The binder sits over the active-site face of bacterial thioredoxin. It covers the tryptophan beside the catalytic cysteines, the start of the helix that follows, and a nearby run of loops with a methionine at its centre. Thioredoxin uses that cysteine pair to reduce disulfides in other proteins. All structures and binding effects here were computed, by a structure prediction model scoring the interface, and none were measured.

Target, thioredoxin: MSVFSITNNNYHEEVVASGKPVLLDFWAPWCGPCKKLSPVVDKIAEENPHIKVGKVNVEEQRELAEKFHIMSIPALVLMKEGKAVASSVGVKPQAAIEKMLNS
Starting binder, 91 residues: NEFYIEVLENQIATVEEADGGLPPEFFRMLVNIFLKQVLEDPNIKKVIKEKLLKLFEKIEKISKEKGEKFSKEQRKEIKEILKKAIEILKQ

The predicted pose of the binder on its target:
Amino acid sequence: MSVFSITNNNYHEEVVASGKPVLLDFWAPWCGPCKKLSPVVDKIAEENPHIKVGKVNVEEQRELAEKFHIMSIPALVLMKEGKAVASSVGVKPQAAIEKMLNS
Amino acid sequence: NEFYIEVLENQIATVEEADGGLPPEFFRMLVNIFLKQVLEDPNIKKVIKEKLLKLFEKIEKISKEKGEKFSKEQRKEIKEILKKAIEILKQ
């Protein structure tokens, strides 16, 4: 299962130098809607072994949240070759997230 | 303006469903990032930027009130402010 906790310390290795597309999930422990999205993202990781899923706790990783201009959570950012190529805000059904992955 | 409206709708959902309370400092961070993006966006009219700035000063004031977490009353006020911001963006 390719789900990782992303921090400032491992961001370059796990995301920029990944070699796979990376779906970043920005969340916080107090965020109720984030808890609704989490099982959907986990299922996507299970069904799509060709991508990596990285979860970013915005309380612990404020610099990353600012770098990605995260204005609300949950937020998803698809990274390819170290660049953000797609994003979404809010709770989304699995089909919408998979459409974003295939963009 | 559709992207910013979607962001605000998501913020409202987060305020409604905060588990264990909504920390004021982290909510302020998200709002401040939102305002920065709007203010720097050349496609947003200056009058809309000015209205949003005045409106979000109310959130700043609420965030400085006592407490480690927003009360239910404060969350209700914040939701109304965010709904007004959506209305401004639809103009």

Two of the binder's helices do the work. On helix 1, Phe3 and Val7 lay against the target's Met71, Glu6 paired with its Lys92, and Asn10, Gln11 and Thr14 hydrogen-bonded along its Met71-Ser72-Ile73 stretch. Glu17 and Asp19 formed salt bridges with the target's Lys36 and Lys35, and both also made backbone hydrogen bonds, to Gly32 and Trp30. On helix 2, Phe26 covered the target's Trp30 and Val58, while Leu30, Ile33, Phe34 and Gln37 gathered around Met71. In every round below, the edits were made on the best design so far, called the baseline.

## Round 1: N10F

Asn10 sits mid-helix 1. Its side chain hydrogen-bonded to the target's Ser72 and to the backbone of Ile73, and it also touched Gly90. This edit swapped that small polar amide for a large aromatic ring.

N10F was predicted to impair binding, so the baseline kept Asn10. Phe10 rested on the target's Val89 and Gly90, and both hydrogen bonds were gone. The likely reason is that a phenylalanine side chain cannot hydrogen-bond to this polar stretch.

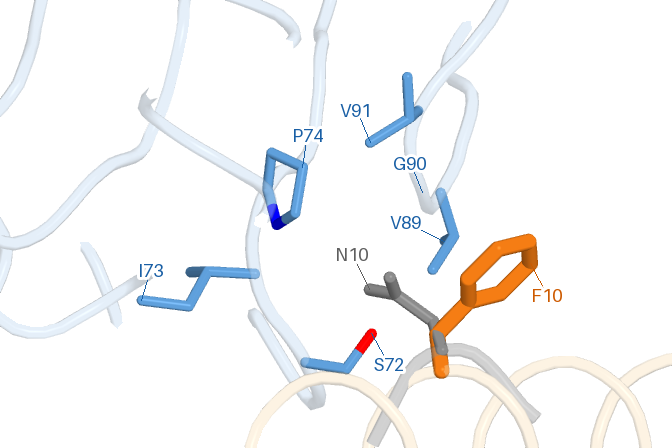
Close-up of N10F, with the old side chain in gray, the new one in orange and target residues including Ser72, Ile73, Val89 and Gly90 in blue. The close-ups each come from a single predicted structure, whose polar contacts are dashed; a bond that most other predictions lack is treated as absent in the text.

## Round 2: F34N

Phe34, on helix 2, touched a single target residue, Met71. The edit put a smaller, polar asparagine in its place.

Binding was predicted to be impaired, and Phe34 stayed in the baseline. Asn34 still reached the target's Met71, so the contact changed in kind rather than disappearing. A polar amide is probably a poorer partner for that greasy side chain than an aromatic ring.

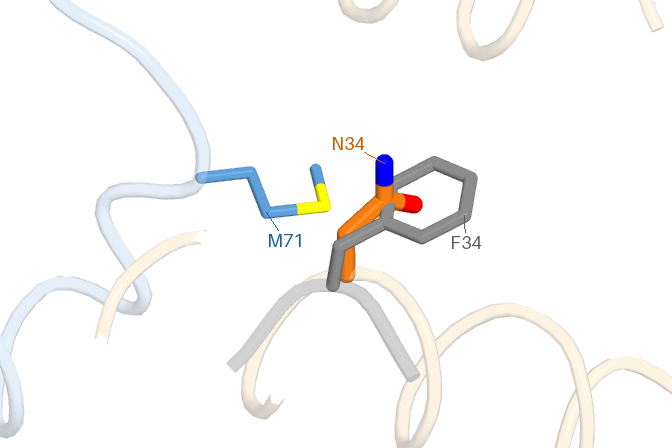
Close-up of F34N beside the target's Met71.

## Round 3: F3W/V7G/P23A

Three apolar residues changed together. Phe3 lay on the target's Met71, Val7 on Met71 and Val89, and Pro23, in the loop between the helices, on Trp30. Tryptophan enlarged the first, while glycine and alanine trimmed the other two.

The set was predicted to impair binding severely, and none of it was kept. The model did not settle on a trustworthy placement, so there are no new contacts to read. Lost apolar surface at positions 7 and 23 may have contributed, but the edits cannot be separated.

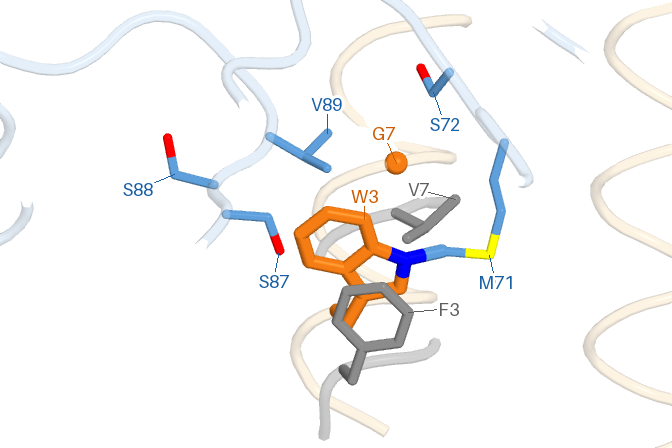
Close-up of F3W and V7G near the target's Met71, Ser72 and Val89.

## Round 4: E6D/E17D/P23A/F26M

Two acids were shortened by one carbon: Glu6, paired with the target's Lys92, and Glu17, paired with Lys36 and bonded through its backbone to Gly32. Pro23, which touched the target's Trp30, became alanine. Phe26, which covered Trp30 and Val58, became methionine.

This combination was predicted to impair binding, and the baseline did not change. Again the model gave no reliable placement. With four edits at once and no contacts to compare, the cause stays open.

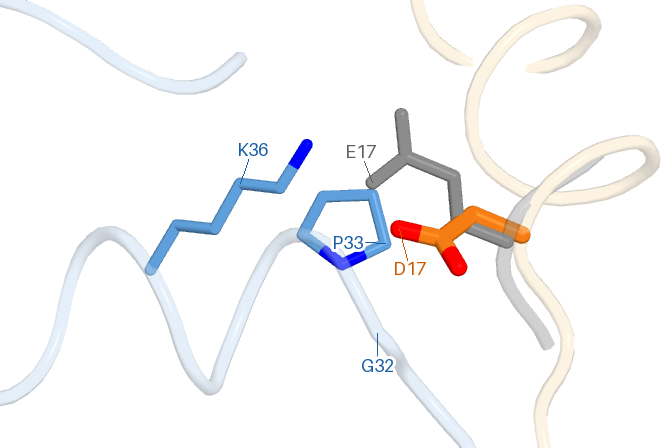
Close-up of E17D with the target's Gly32, Pro33 and Lys36.

## Round 5: E17I/F34A

Glu17, at the end of helix 1, held the target's Lys36 in a salt bridge and lay along Pro33. Phe34 rested on Met71. Here the acid became a greasy isoleucine and the aromatic ring shrank to a methyl group.

The pair was predicted to impair binding, and both original residues stayed. The new interface was not placed with confidence. Isoleucine cannot pair with a lysine and alanine offers Met71 little surface, so either loss could have mattered.

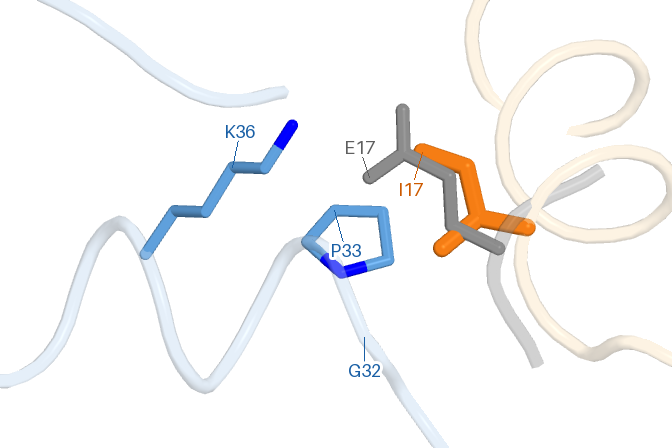
Close-up of E17I with the target's Gly32, Pro33 and Lys36.

## Round 6: F26D

Phe26, near the start of helix 2, covered the target's Trp30 and Val58. The edit replaced this large apolar ring with a small, negatively charged aspartate.

F26D was predicted to improve binding, and Asp26 joined the baseline. It hydrogen-bonded to the target's Trp30 and formed a salt bridge with Arg62, though it also sat near the like-charged Glu59. Binder Glu25 gave up its own salt bridge with Arg62, while Met29 gained contact with Val58 and Ala65. A negative charge beside Arg62 is the likeliest benefit.

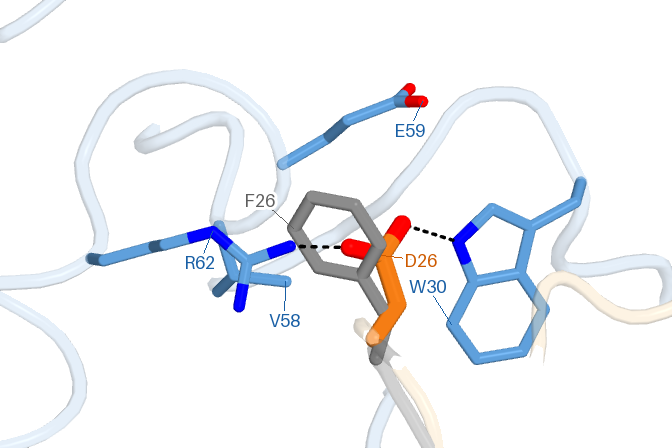
Close-up of F26D with the target's Trp30, Val58, Glu59 and Arg62.

## Round 7: E17D/M29L

Glu17 still paired with the target's Lys36 and touched Pro33. Met29, on helix 2, now lay against Val58, Arg62 and Ala65. The edits shortened the acid and exchanged methionine for leucine.

Predicted binding was about the same, and the baseline stood. Asp17 kept both the salt bridge and the backbone hydrogen bond to the target's Gly32. Leu29 kept Arg62, lost Val58 and Ala65, and picked up Glu66. Keeping the charge at 17 and an apolar side chain at 29 may explain why so little changed.

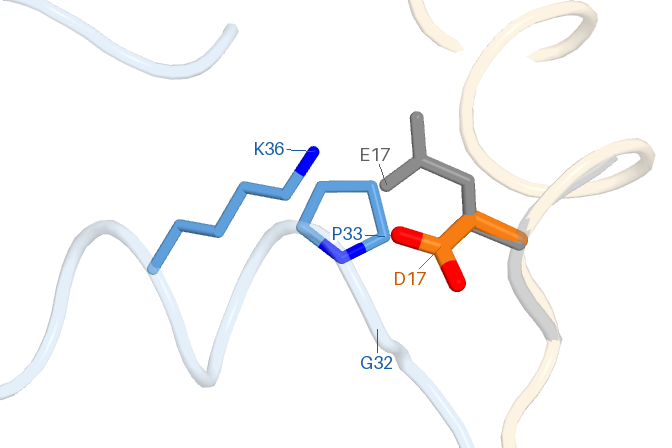
Close-up of E17D with the target's Gly32, Pro33 and Lys36.

## Round 8: L30I

Leu30 is a central residue of helix 2, in contact with the target's Trp30, Ile70, Met71 and Ser72. Isoleucine has the same number of atoms and is just as apolar, but it branches closer to the backbone.

Even this modest edit was predicted to impair binding, and Leu30 remained. Ile30 lost the target's Ile70 and Ser72 and gained Ile73, while the neighbouring Met29 lost Ala65. Since greasiness barely differs between the two, side-chain shape is the probable cause.

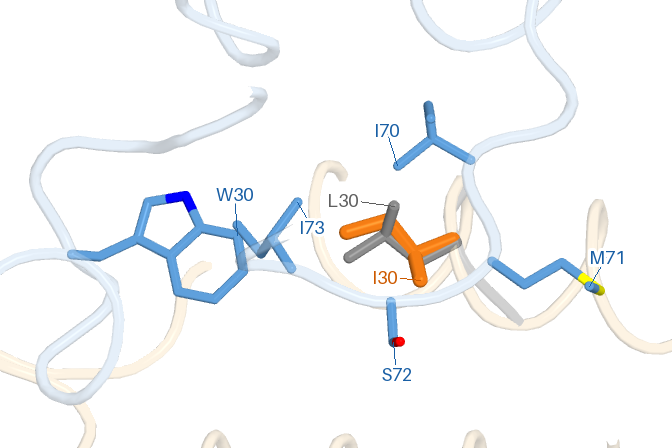
Close-up of L30I with the target's Trp30, Ile70, Met71, Ser72 and Ile73.

## Round 9: Y4F/A13L

Tyr4, early in helix 1, rested on the target's Met71. Ala13, further along, only grazed Pro33. One edit removed a hydroxyl group, and the other enlarged a small apolar side chain.

Together they were predicted to improve binding, and both entered the baseline. The listed contacts hardly moved: Phe4 still lay on the target's Met71, and Leu13 made only a marginal touch on Pro33. The contacts therefore do not explain the gain, nor show which edit supplied it.

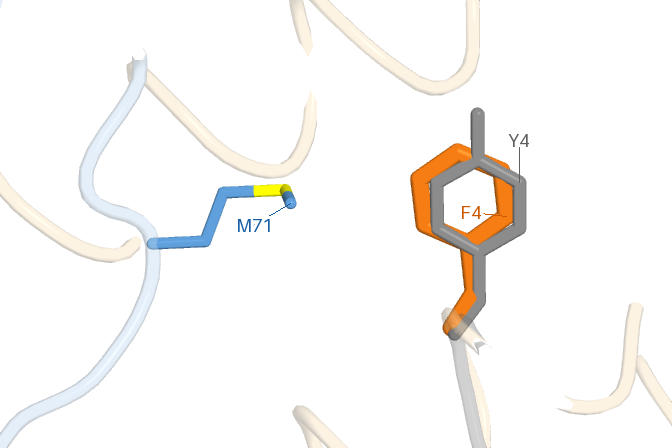
Close-up of Y4F beside the target's Met71.

## Round 10: D19N/E25D

Asp19, in the loop after helix 1, formed a salt bridge with the target's Lys35 and a backbone pair with Trp30. Glu25, at the start of helix 2, lay against Arg62. The first edit removed a charge, and the second shortened an acid.

No clear change in binding was predicted, so neither edit was carried forward. Asn19 lost the salt bridge but kept the backbone pair and touched the target's Trp30 and Lys35. Asp25 hydrogen-bonded to Arg62 through its own backbone. That surviving backbone pair may have softened the loss of charge.

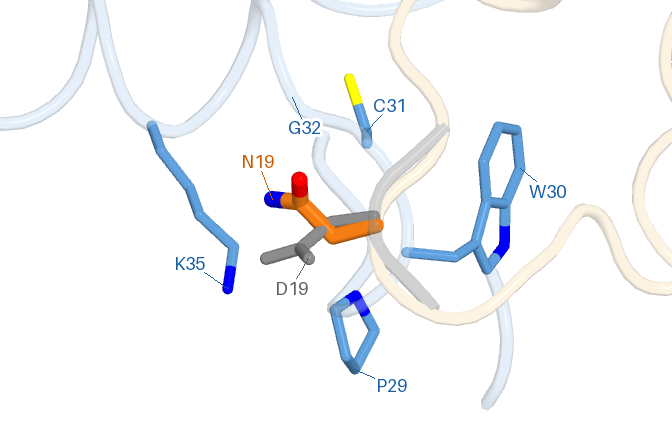
Close-up of D19N with the target's Trp30, Gly32 and Lys35.

## Round 11: E6V/A18Y

Glu6 paired with the target's Lys92 at one edge of the interface. Ala18, in the loop, came only just within reach of Trp30. Valine removed the charge, and tyrosine put a bulky ring where a methyl group had been.

This pair was predicted to impair binding severely, and the baseline was unchanged. The model offered no dependable placement. Valine cannot form the Lys92 salt bridge, and tyrosine may be too large for position 18, but the round does not say which mattered more.

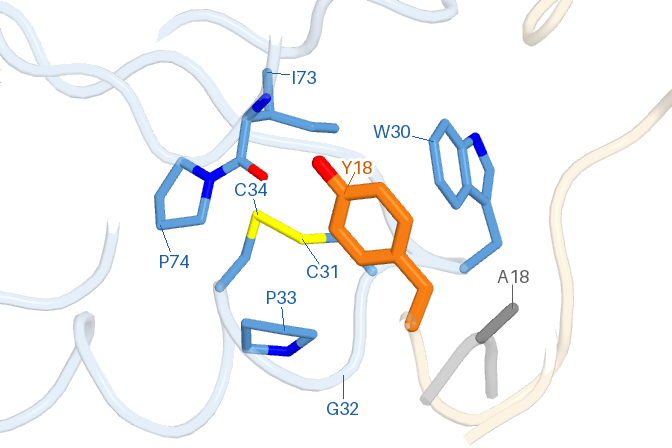
Close-up of A18Y, laid onto the earlier design's pose, near the target's Trp30, Gly32, Pro33 and Ile73.

## Round 12: A18G/M29Q/L30M

Ala18 grazed the target's Trp30. Met29 lay on Val58, Arg62 and Ala65, and Leu30 on Trp30, Ile70, Met71 and Ser72. The edits gave glycine, glutamine and methionine.

A severe loss of binding was predicted, and all three were dropped. Gln29 hydrogen-bonded to the backbone of the target's Arg62 but lost Val58 and Ala65. Met30 exchanged Ile70 for Ile73, and Gly18 touched nothing steadily. Nearby, Ile33 lost Glu66, and Gln37 lost a hydrogen bond to His69. A polar side chain at 29 probably suits the apolar part of this patch poorly, though its share is unknown.

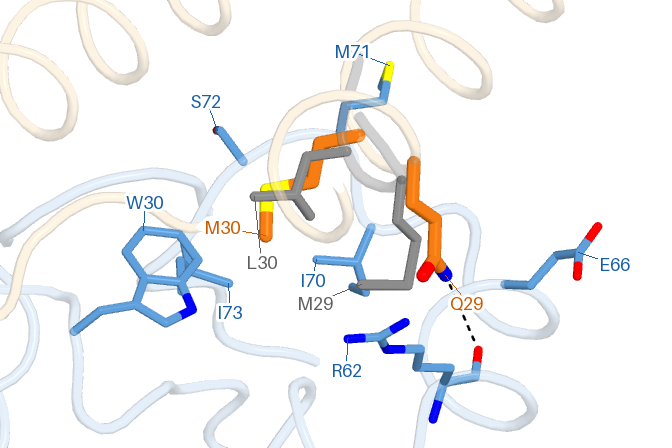
Close-up of M29Q and L30M with the target's Trp30, Arg62, Ile70, Met71 and Ile73.

## Round 13: D19E/K36R/K72E

Asp19 held the target's Lys35 in a salt bridge and paired with Trp30 through its backbone. Lys36, on helix 2, and Lys72, on helix 4, had no steady contact with the target. The edits lengthened the acid, exchanged one basic residue for another, and reversed a charge far from the interface.

The trio was predicted to improve binding and became part of the baseline. Glu19 kept both interactions and added contact with the target's Gly32, while Arg36 formed a new salt bridge with Glu66. Glu72 still touched nothing. The added ion pair is a plausible source of the gain, but the edits were not tested apart.

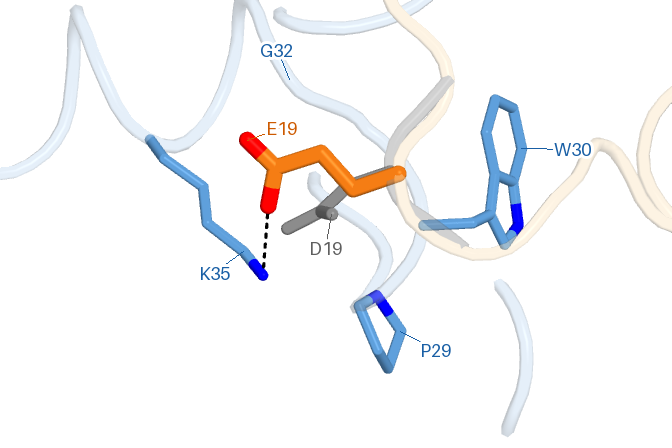
Close-up of D19E with the target's Trp30, Gly32 and Lys35.

## Round 14: E17D/E19Y/L30F/Q37H

Glu17 paired with the target's Lys36 and Glu19 with Lys35. Leu30 sat among Trp30, Ile70, Met71 and Ser72, and Gln37 lay on His69 and Met71. Aspartate, tyrosine, phenylalanine and histidine replaced them.

Binding was predicted to be impaired, and the baseline held. Most contacts survived: Asp17 kept its salt bridge, Phe30 even added the target's Ile73, and His37 touched the same two residues. Tyr19 lost the Lys35 salt bridge, which may have hurt, although Asn19 had lost it earlier without a clear penalty.

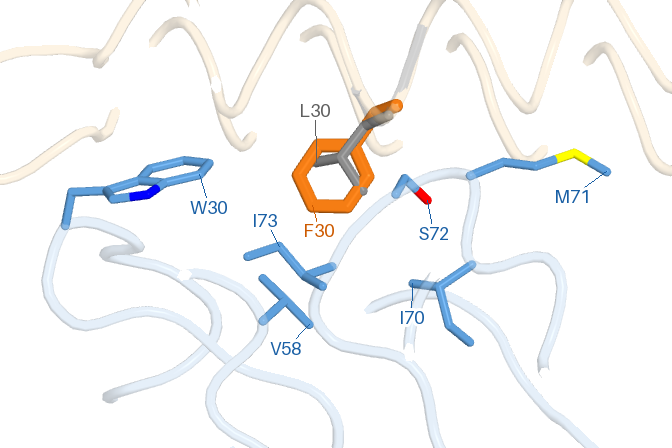
Close-up of L30F with the target's Trp30, Val58, Ile70, Met71 and Ile73.

## Round 15: T14I/P23T/D26Q/F34I

Thr14, on helix 1, hydrogen-bonded to the backbone of the target's Ile73 and touched Trp30, as did Pro23. Asp26 held Arg62, and Phe34 rested on Met71. The edits brought in isoleucine, threonine, glutamine and isoleucine.

This set was predicted to impair binding severely, and nothing was kept. No placement was reliable enough to yield new contacts. Glutamine has no charge to offer Arg62 and isoleucine cannot replace threonine's hydrogen bond, so both are candidates, but neither is isolated.

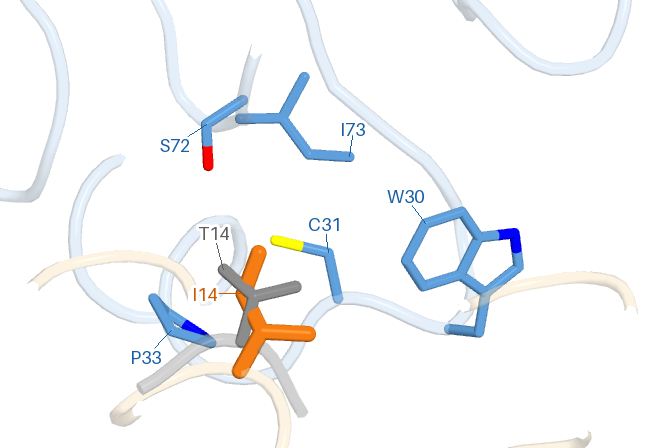
Close-up of T14I with the target's Trp30, Pro33, Ser72 and Ile73.

## Round 16: Q11L/E25R

Gln11, on helix 1, hydrogen-bonded to the backbone of the target's Met71. Glu25 made slight contact with Arg62. One edit removed a polar group, and the other turned a negative charge positive.

Predicted binding held level, and the baseline kept its residues. Leu11 lost the hydrogen bond and lay on the target's Ser72 instead. Arg25 rested against Arg62 despite the like charges. The contacts do not settle whether both edits were neutral or whether a gain and a loss cancelled.

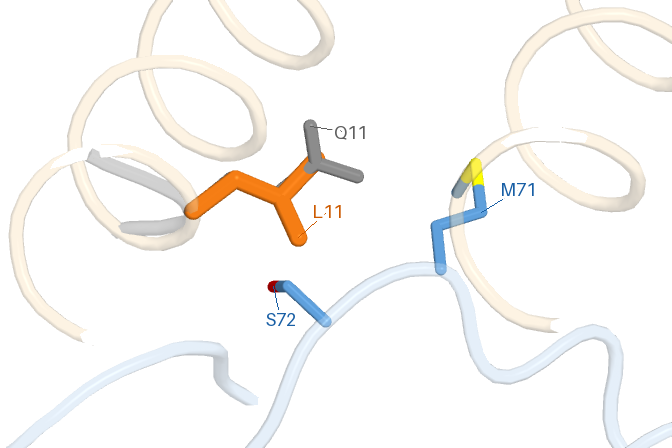
Close-up of Q11L with the target's Met71 and Ser72.

## Round 17: Q11F/E19W/F34S

Gln11 again bonded to the backbone of the target's Met71, Glu19 paired with Lys35, and Phe34 lay on Met71. The edits put bulky rings at positions 11 and 19 and took one away at 34.

Binding was predicted to be severely impaired, and none of the edits survived. Phe11 moved to the target's Ser72. Trp19 kept its backbone pair with Trp30 but lost the Lys35 salt bridge. Ser34 hydrogen-bonded to the Met71 backbone, while binder Asn10 and Leu30 both lost Ser72. Serine's bond probably did not make up for the missing aromatic surface, though all three edits may have contributed.

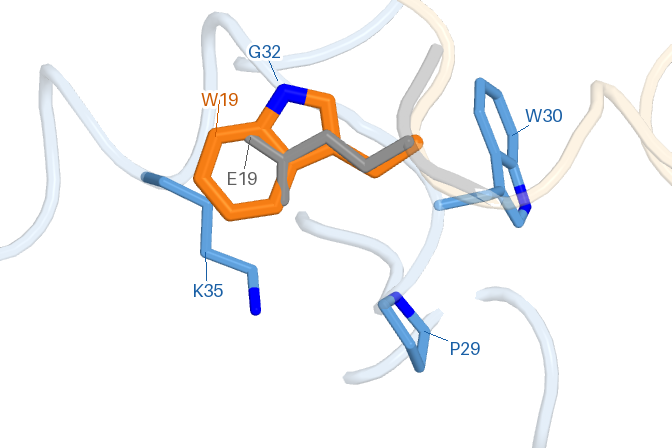
Close-up of E19W with the target's Trp30, Gly32 and Lys35.

## Round 18: F3K/V7E/E25R/E68D

Phe3 and Val7 both lay on the target's Met71, Glu25 only skimmed Arg62, and Glu68, in a distant loop, touched nothing. Lysine and glutamate replaced the two apolar residues, arginine returned at 25, and aspartate shortened the remote acid.

The group was predicted to improve binding, and all four edits were carried forward. Glu7 kept the target's Met71, reached Val89 and hydrogen-bonded to Ser72. Lys3 had no steady contact, Arg25 lay against Arg62, and Asp68 stayed remote. Asn10 also gained a hydrogen bond to the backbone of Pro74. The new polar contacts near Ser72 may have helped, but no edit can be credited alone.

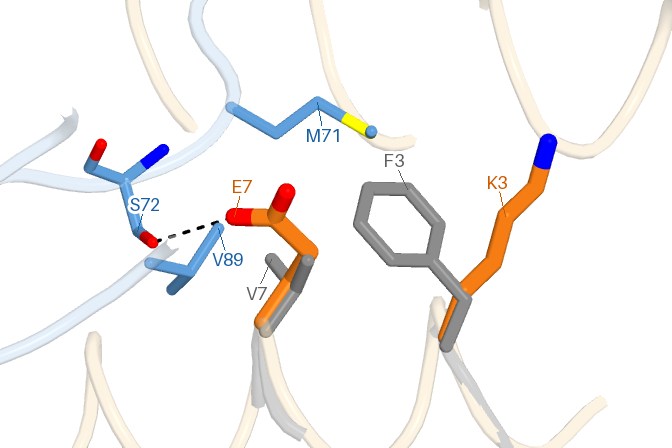
Close-up of F3K and V7E with the target's Met71, Ser72 and Val89.

## Where the design ended

The design from round 18 was the best overall, with predicted binding far better than the start. It carries F3K/Y4F/V7E/A13L/D19E/E25R/F26D/K36R/E68D/K72E.

Final binder: NEKFIEELENQILTVEEAEGGLPPRDFRMLVNIFLRQVLEDPNIKKVIKEKLLKLFEKIEKISKEKGDKFSEEQRKEIKEILKKAIEILKQ

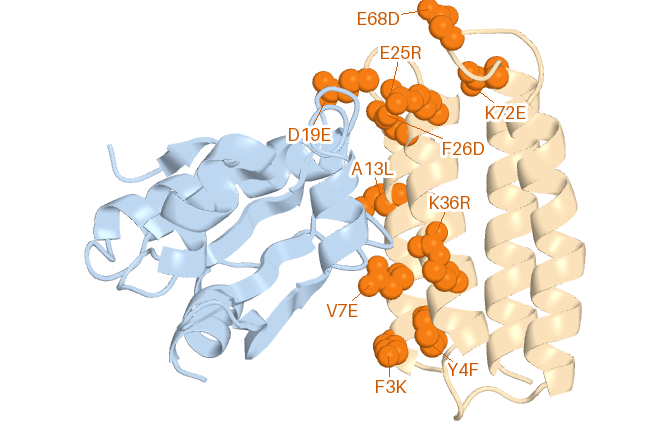
The whole final complex, with the target in pale blue, the binder in pale orange, and the side chains that differ from the start as orange spheres.

## What this target wants from a binder

The predictions favor an interface that is greasy at its centre and charged around it. The centre is the target's Met71, with Trp30 and Ile70 beside it. Leucine at binder position 30 looks best: isoleucine alone was predicted to be worse, and sets containing methionine or phenylalanine also fell. Position 34 favors phenylalanine. Asparagine alone was predicted to impair binding, and alanine, isoleucine and serine each appeared only in sets that lost.

Around that centre, charge should answer charge. Aspartate at 26, facing the target's Arg62, is the clearest single gain. Acids at 6, 17 and 19 match Lys92, Lys36 and Lys35. At 17, aspartate seems tolerable, since it kept the salt bridge in a round with no clear change. At 19, glutamate came with a gain, asparagine was roughly neutral in its pair, and the aromatic replacements came in losing sets.

The target's Ser72-Ile73 stretch wants hydrogen-bonding side chains. Asparagine at 10 is the best supported, because phenylalanine alone was predicted to impair binding there. Threonine at 14 and glutamate at 7 fit the same pattern, with less certainty. Glutamine at 11 is less critical, since leucine there came with little change.

What to avoid, then, is a large apolar ring at position 10, a polar replacement at 34, and even a subtle change of shape at 30. Treat bulk at 18 and a polar side chain at 29 with caution, since those warnings rest on combined edits. The gains that came with Phe4, Leu13, Arg36 and Lys3 were also shared, so each would need testing alone before it became a rule.